Student: The target is a lipocalin-like protein from Lacibacter, with this sequence: MKKLTQLKSHLLFAVLFSVTIASCKKDTTQTAKNIQGLWVGTIGNSSSSGVPYSLAIKSDGKITFEGYAGNVYHFGVGTWTLSANTFTANVTTMYGISSNVGVQQRLTATFNPSNGTLTNGTYVNVNPANDNGTFAVTKVY

The starting design is a 67-residue helical minibinder: SEDVRDIMELISRRIIERAKKLKPGLRKKFLKKLREIMEEAEATDDEKEINKLARELFDLLEEAMKQ

Predicted complex (target, then binder):
């Protein structure tokens, strides 16, 4: 109902706000790339590779993932931390193939704030502790 | 419950993507059921009901993928 009116207002003000954005670079710290956002790529182990995988890293320490294997989507949730340049997340599969529901994984990777990359992505299954592998993702936004 | 609602949004997008590849009658059926589930989820704060609806939504996606 209100969208049409708001859309017009947002369009007009977008041009006016461009000048003020230039001043936002006065932030006092060196500006590192933000780890938060959508990361898309693949996950796998020695038996399966190139499985489509994505992570949504959020501002409140929350993370969601999505994977696609065997014509079934898998979705899960968890938490993340960044300590120095070490990204760590603990995730649980909530929806997917029934044998995967409830599976917990620990993700680790190295975050490079200068170019906004995650490298050396690994996962281990924690419950059950029966699998490990790698992931590779690139930030989309 | 915020986590479950976030996953419901992801599932709904995959249902929409899949439905676009289905015949018009079948597409309309899936999108109608999707809309009903999401409207029910928006109308409640009951965690048990939200979890039930999320399960139904995932089942709808699996059914769409089998078409």
């Amino acid at each position: 109902m209100k969208k049409l009116t708001q859309l017009k207002s947002h369009l007009l003000f977008a041009v006016l706000f461009s000048v003020t954005i230039a001043s936002c670079k006065k932030d006092t710290t060196q500006t590192a790339k933000n780890i938060q956002g959508l990361w898309v790529g693949t996950i796998g182990n020695s038996s399966s590779s190139g499985v489509p995988y994505s992570l949504a890293i959020k501002s409140d320490g929350k993370i969601t993932f999505e994977g696609y294997a065997g014509n079934v989507y898998h979705f899960g949730v968890g938490t993340w931390t960044l300590s120095a340049n070490t990204f760590t997340a603990n995730v649980t599969t909530m929806y997917g193939i029934s044998s995967n529901v409830g599976v917990q994984q620990r993700l680790t990777a190295t975050f490079n704030p200068s170019n906004g990359t995650l490298t050396n992505g690994t996962y281990v299954n924690v419950n059950p502790a029966n699998d490990n592998g790698t992931f590779a993702v690139t930030k989309v936004y | 419950s915020e986590d479950v609602r976030d996953i419901m949004e992801l599932i709904s997008r995959r249902i929409i993507e899949r439905a676009k590849k289905l015949k018009p009658g079948l597409r309309k059926k899936f999108l109608k059921k999707l809309r009903e589930i999401m409207e029910e989820a928006e109308a409640t704060d009951d965690e048990k009901e939200i979890n039930k609806l999320a399960r139904e939504l995932f089942d709808l996606l699996e059914e769409a993928m089998k078409q």

Where does it sit?

Tutor: Its first and third helices lie across target strands bearing the aromatic Tyr73, Phe75 and Tyr95 and the charged Lys58, Lys62 and Glu66. Every structure and binding outcome here comes from computation rather than experiment.

Student: The binder's Ala54, in helix 3, rests against target Tyr95. Is binding worse or better with A54D?

Tutor: Worse, by prediction. Asp54 keeps that contact and adds a hydrogen bond to Tyr95, but the cost of crowding a charge against the ring may outweigh it.

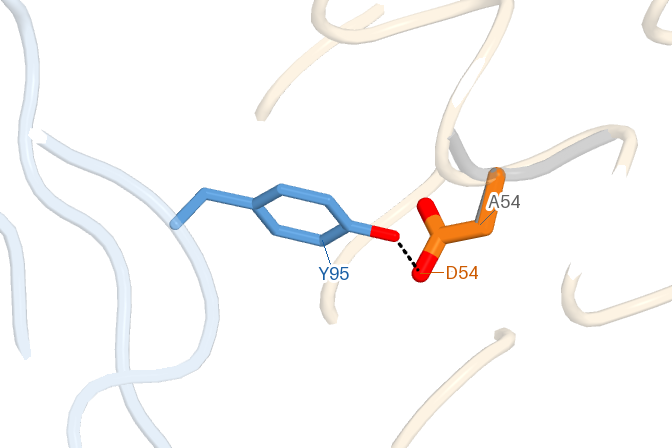
A54D beside target Tyr95, with the old side chain gray, the new one orange and the target's residues blue. Only one of the repeated predictions is pictured each time, with dashes for its possible hydrogen bonds; some don't hold up in repeat predictions, and the text doesn't count them.

Student: In helix 1, Ile7 touches target Phe75, Gly76, Val77 and Tyr95, while Arg14 meets Tyr73 and forms a salt bridge with Glu66. Helix 3's Leu61 covers Tyr73 and Phe75. Characterise the outcome of I7L, R14W and L61K.

Tutor: Greatly impaired predicted binding, with no reliable placement of the binder. Losing the salt bridge or putting lysine on the aromatic patch could each contribute.

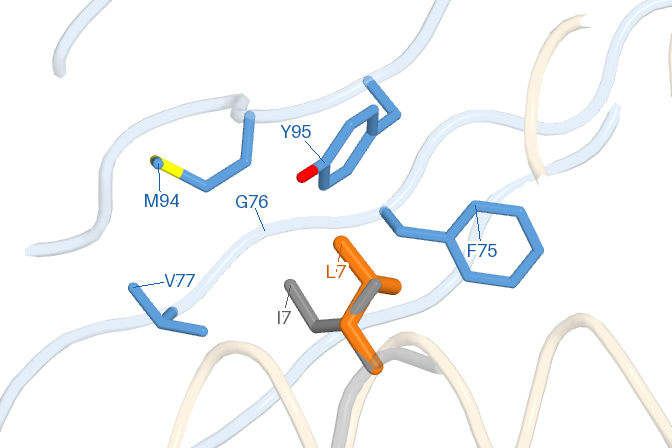
I7L near target Phe75, Val77 and Tyr95.

Student: Binder Asp3 pairs with target Lys62 and touches Val77; Glu17, also in helix 1, has no steady partner. Are D3S and E17K, with R14E at the Glu66 bridge, bad news?

Tutor: Yes, very bad news in the model, which finds no convincing arrangement. Glu14 probably repels target Glu66, though the substitutions can't be separated.

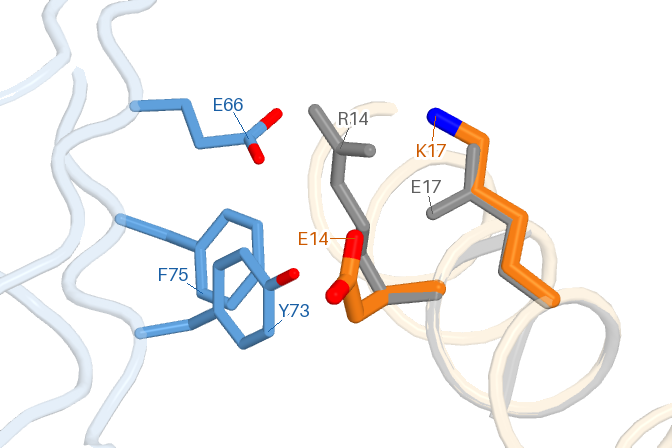
R14E and E17K with target Glu66, Tyr73 and Phe75.

Student: Leu10, in helix 1, leans on target Phe75. Would L10F disrupt binding?

Tutor: Yes, predicted binding falls. Phe10 reaches further, adding target Leu38, Thr64 and Phe65 among others, but binder Asp3 loses Lys62 and Met65 loses Tyr68. The bigger ring may gain its contacts at their expense.

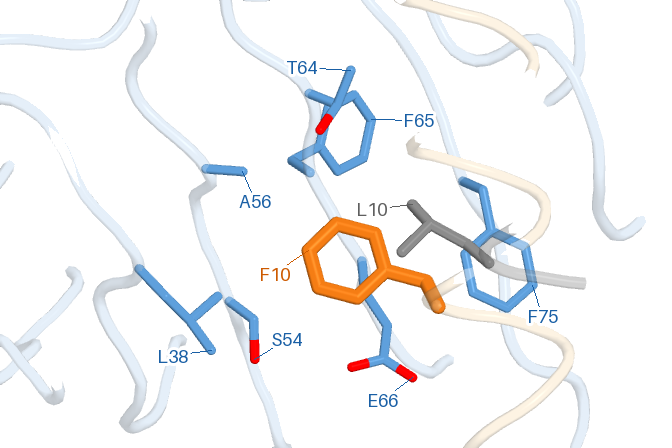
L10F among target Leu38, Thr64, Phe65 and Phe75.

Student: In helix 3, Glu62 grazes target Val72, and Met65 lies against Tyr68 and Tyr73. Is binding worse or better with E62S and M65F, plus L10Y over Phe75?

Tutor: Far worse, as computed, leaving no trustworthy contacts to read. Two new rings may overcrowd the interface.

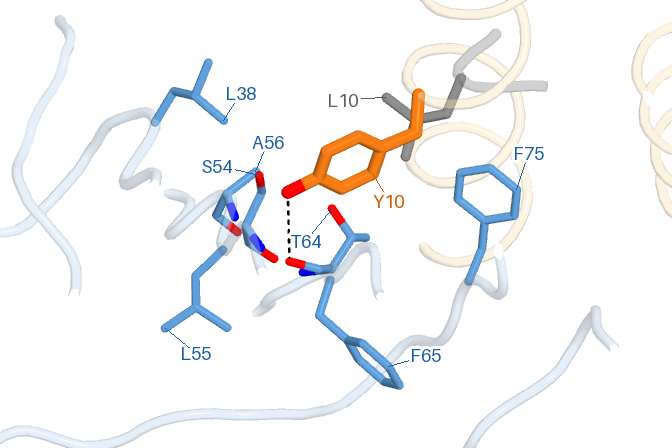
L10Y near target Thr64, Phe65 and Phe75.

Student: Helix 3's Arg55 touches target Tyr95, and Phe58 touches Phe75, Tyr95 and Gly96. Characterise R55M and F58I, with M65V beside Tyr68 and Tyr73.

Tutor: Sharply impaired binding is predicted, and the binder shifts. Met55 keeps Tyr95, but Ile58 loses Gly96 and Val65 only brushes Tyr73. The shorter, branched side chains probably cover this surface poorly.

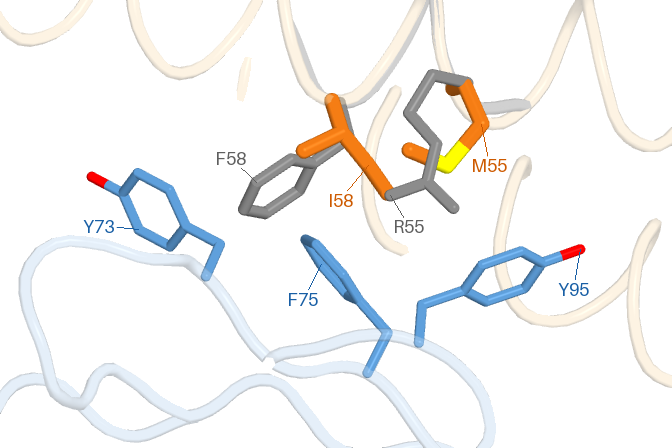
F58I and R55M with target Tyr73, Phe75 and Tyr95.

Student: Is L61E, replacing the leucine on target Tyr73 and Phe75, bad news?

Tutor: Yes, very bad for predicted binding. Glu61 holds no lasting contact, and the binder sits differently. This lone substitution suggests that those rings need a nonpolar partner here.

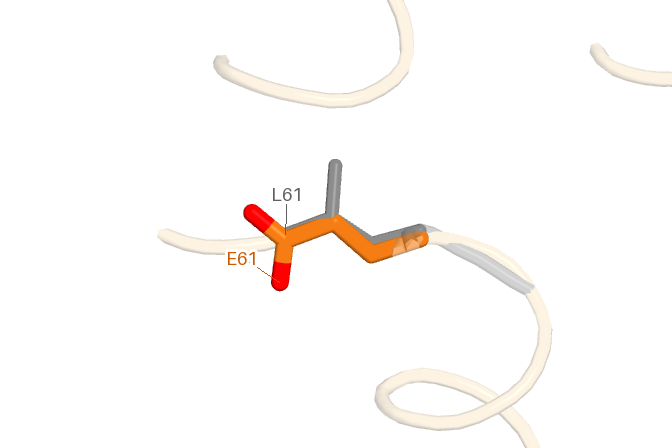
L61E, with no target residue close enough to draw.

Student: Back at the alanine against target Tyr95, would A54G disrupt binding?

Tutor: No, it enhances predicted binding, and this design becomes the running best. Gly54 hardly meets Tyr95, while binder Ile11 gains contact with it. Removing the methyl may let the ring settle better. The Ile11 contact can't be the whole explanation, since it also appears with A54D.

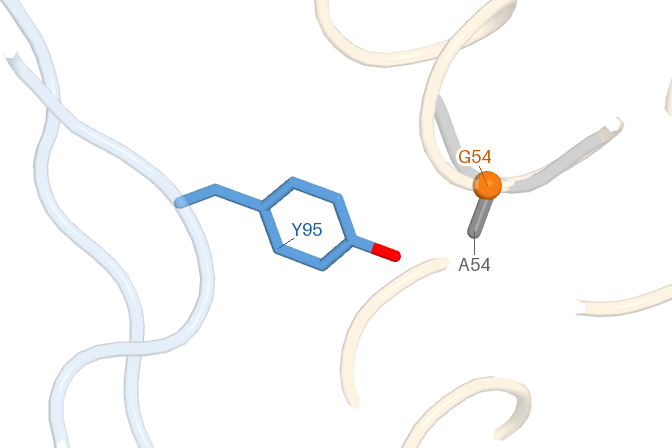
A54G beside target Tyr95.

Student: Arg18 in helix 1, Glu42 in helix 2 and the binder's terminal Gln67 lack steady target contacts. Is binding worse or better with R18E, E42D and Q67A?

Tutor: Far worse than the running best, by prediction. Glu18 hydrogen-bonds to target Tyr73, Asp42 touches target His10 and Ala67 stays free. These contacts don't explain the drop.

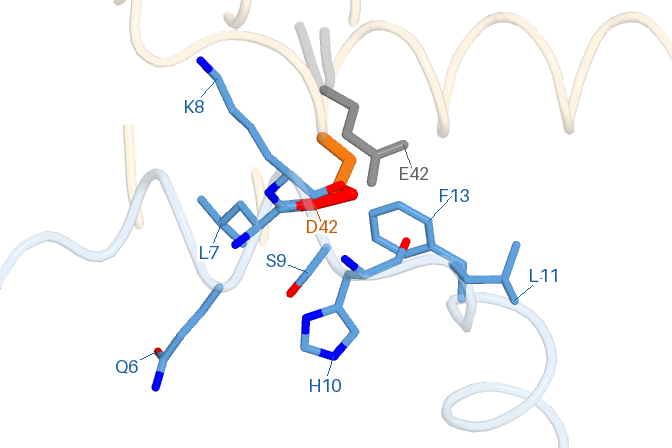
E42D near target Ser9, His10 and Leu11.

Student: Binder Glu17 now skims target Tyr73, and Leu61 still covers Tyr73 and Phe75. Characterise E17L with L61Y.

Tutor: Impaired binding, in the model. Leu17 reaches target Val140, and Tyr61 keeps both rings while hydrogen-bonding to Glu66. However, binder Asp3 loses Lys62 and Ile7 loses Thr64, so the added bulk may nudge helix 1.

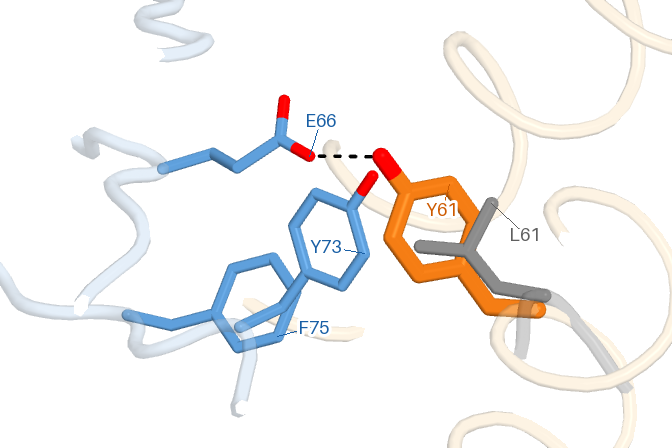
L61Y with target Glu66, Tyr73 and Phe75.

Student: In helix 1, Asp6 pairs with target Lys58, and Glu9 has no regular partner. Are D6E and E9Y, with M65L by Tyr68 and Tyr73, bad news?

Tutor: Yes, binding is expected to weaken. Glu6 keeps the salt bridge, Tyr9 finds no steady contact, and Leu65 holds Tyr73 but loses Tyr68. That loss may contribute, though it isn't isolated.

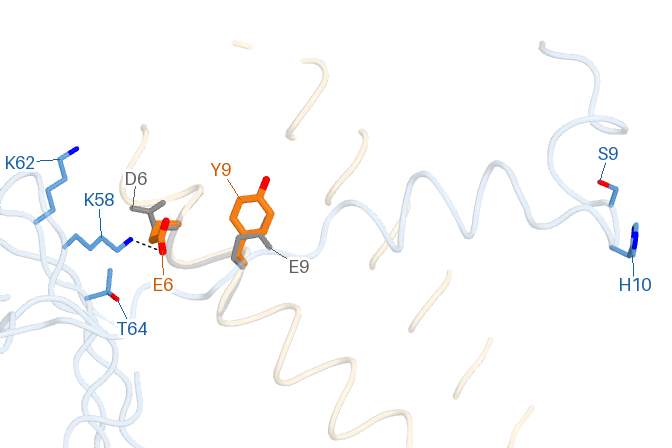
D6E and E9Y near target Lys58, Lys62 and Thr64.

Student: Would R14F and L61I disrupt binding, replacing the arginine on target Glu66 and Tyr73 and the leucine on Tyr73 and Phe75?

Tutor: Yes, severely, and the prediction offers no dependable complex. Phenylalanine cannot form the salt bridge, and isoleucine's branching may fit the rings badly.

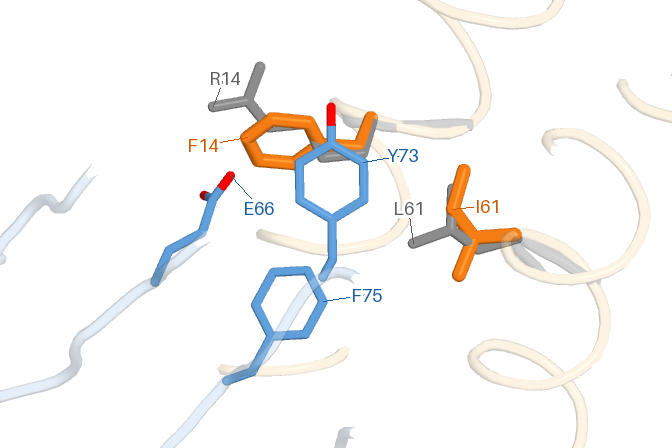
R14F and L61I with target Glu66, Tyr73 and Phe75.

Student: Is binding worse or better with R14N at the Glu66 bridge, E42Q off the interface, and F58H against target Phe75, Tyr95 and Gly96?

Tutor: Far worse, as modelled, with the binder's position unresolved. Asparagine is short and neutral, and histidine is more polar than phenylalanine, so both contacting helices may lose their hold.

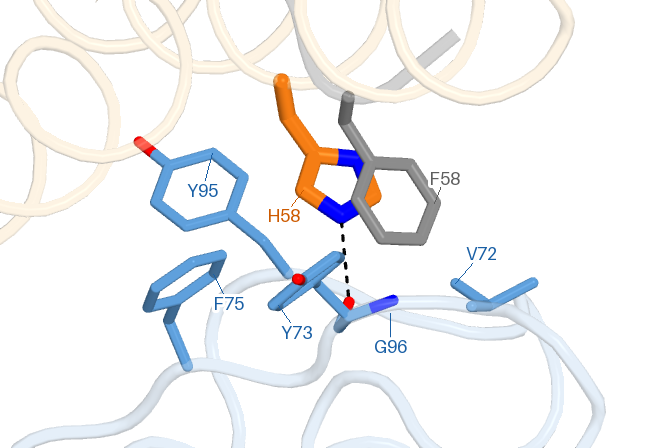
F58H near target Phe75, Tyr95 and Gly96.

Student: Binder Arg55 now only grazes target Tyr95, and Glu42 remains unpartnered. Characterise E42D with R55Q.

Tutor: Improved predicted binding, so both join Gly54 in the running best. Gln55 still grazes Tyr95 and Asp42 has no steady contact, which leaves the gain unexplained.

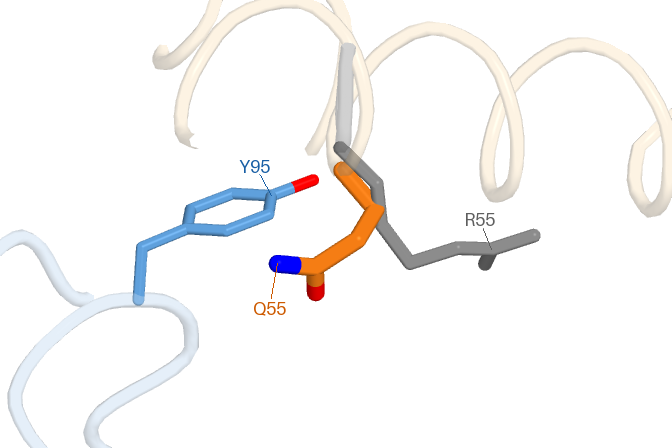
R55Q beside target Tyr95.

Student: Binder Asp6 now bridges target Lys58 and Lys62, Gly54 skims Tyr95, and Phe58 covers Phe75, Tyr95 and Gly96. Are D6W, G54W and F58K bad news?

Tutor: Yes, predicted binding is far poorer, and no credible placement emerges. Lost salt bridges, crowding at Tyr95 and a charge among the rings are all plausible causes.

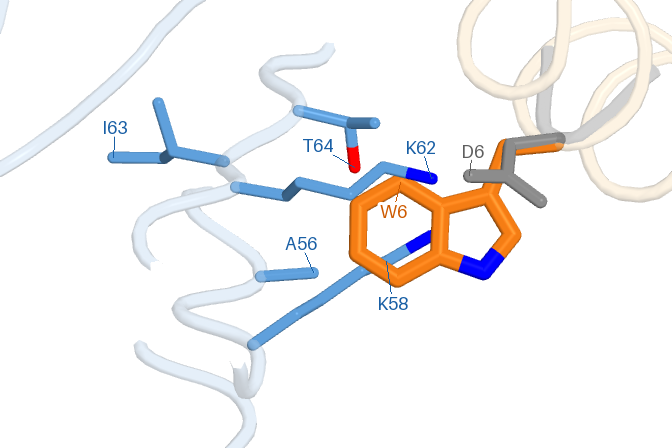
D6W near target Lys58, Lys62 and Thr64.

Student: Binder Ile7 touches target Thr64, Phe75, Gly76, Val77 and Tyr95; helix 2's Leu31 and Leu34 are off the interface. Would I7A, L31E and L34A disrupt binding?

Tutor: No, they enhance computed binding and enter the running best. Ala7 keeps only Tyr95, but binder Leu10 gains Thr64 and Arg14 gains Phe75. A smaller residue may let helix 1 settle closer, though Glu31 and Ala34 could contribute without touching the target.

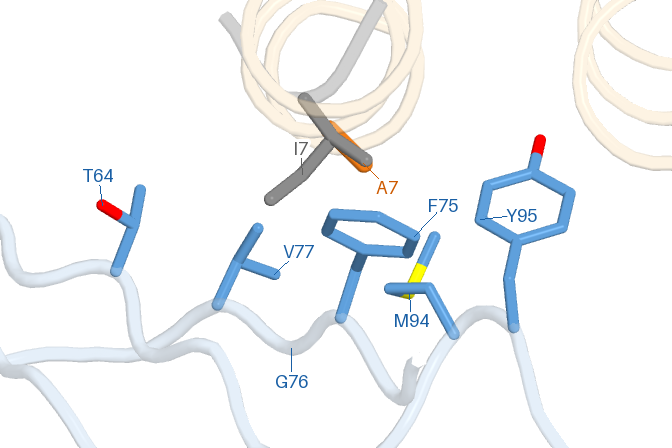
I7A with target Thr64, Phe75, Val77 and Tyr95.

Student: Binder Asp6 now pairs with target Lys62 alone. Is binding worse or better with D6Q?

Tutor: Neither; the prediction is about the same, so Asp6 stays. Gln6 brushes Lys62, Thr64 and Val77, and binder Arg14 loses its packing against Glu66. The salt bridge at position 6 seems dispensable, perhaps because water competes for it.

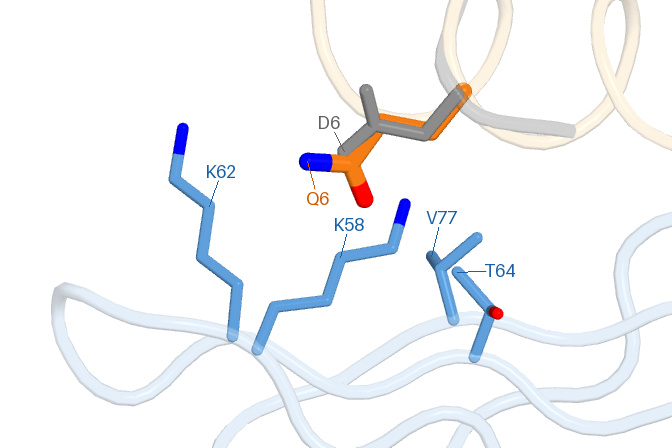
D6Q near target Lys62, Thr64 and Val77.

Student: Binder Glu17 has no steady contact in the running best. Characterise E17L alone.

Tutor: Essentially unchanged predicted binding, and Glu17 stays. Leu17 finds no lasting partner either, and Arg14 again loses packing against target Glu66. The position probably lies too far out to matter much.

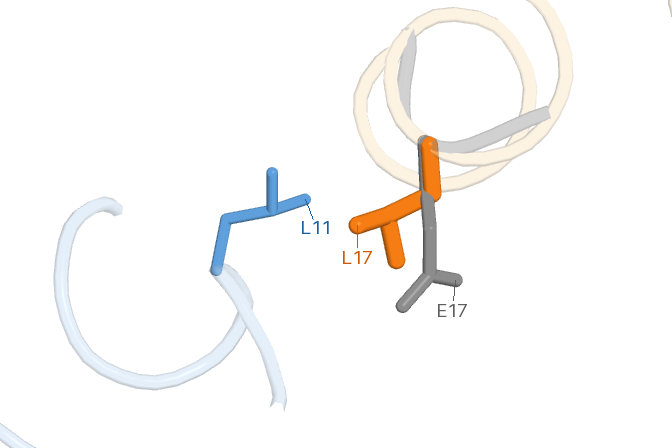
E17L with target Leu11.

Student: Which design is best overall?

Tutor: The one carrying I7A, L31E, L34A, E42D, A54G and R55Q. Its interface is confidently modelled, and it is predicted to bind far better than the start. Its sequence is: SEDVRDAMELISRRIIERAKKLKPGLRKKFEKKAREIMEEADATDDEKEINKLGQELFDLLEEAMKQ

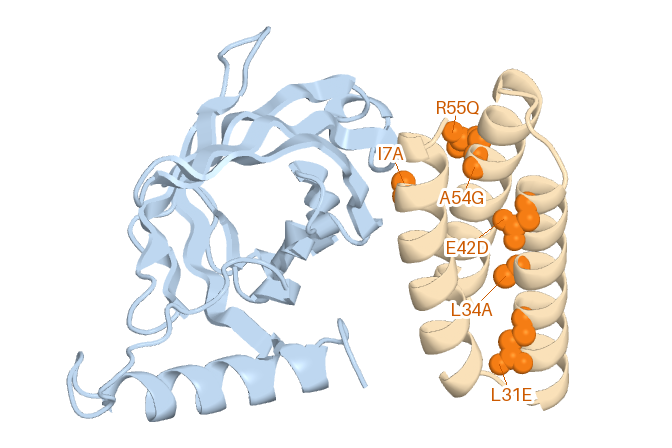
The final complex, with the target pale blue, the binder pale orange and side chains that differ from the start as orange spheres.

Student: What does this target want from a binder?

Tutor: The predictions favor well-fitted nonpolar cover for target Tyr73, Phe75 and Tyr95, supplied by Leu10 and Ile11 in helix 1 and Phe58, Leu61 and Met65 in helix 3. Binder Arg14 adds a long side chain that lies on the rings and pairs with target Glu66. Single substitutions support keeping Leu10 and Leu61. The evidence for Arg14, Phe58 and Met65 comes only from combinations, and that for Ile11 only from its contacts.

Near target Tyr95, the predictions favor glycine at binder position 54 and accommodate alanine at 7, while positions 6 and 17 can each give up their charge. They disfavor an acid at 54 or 61 and a larger ring at 10, even when the substitution adds contacts or a hydrogen bond.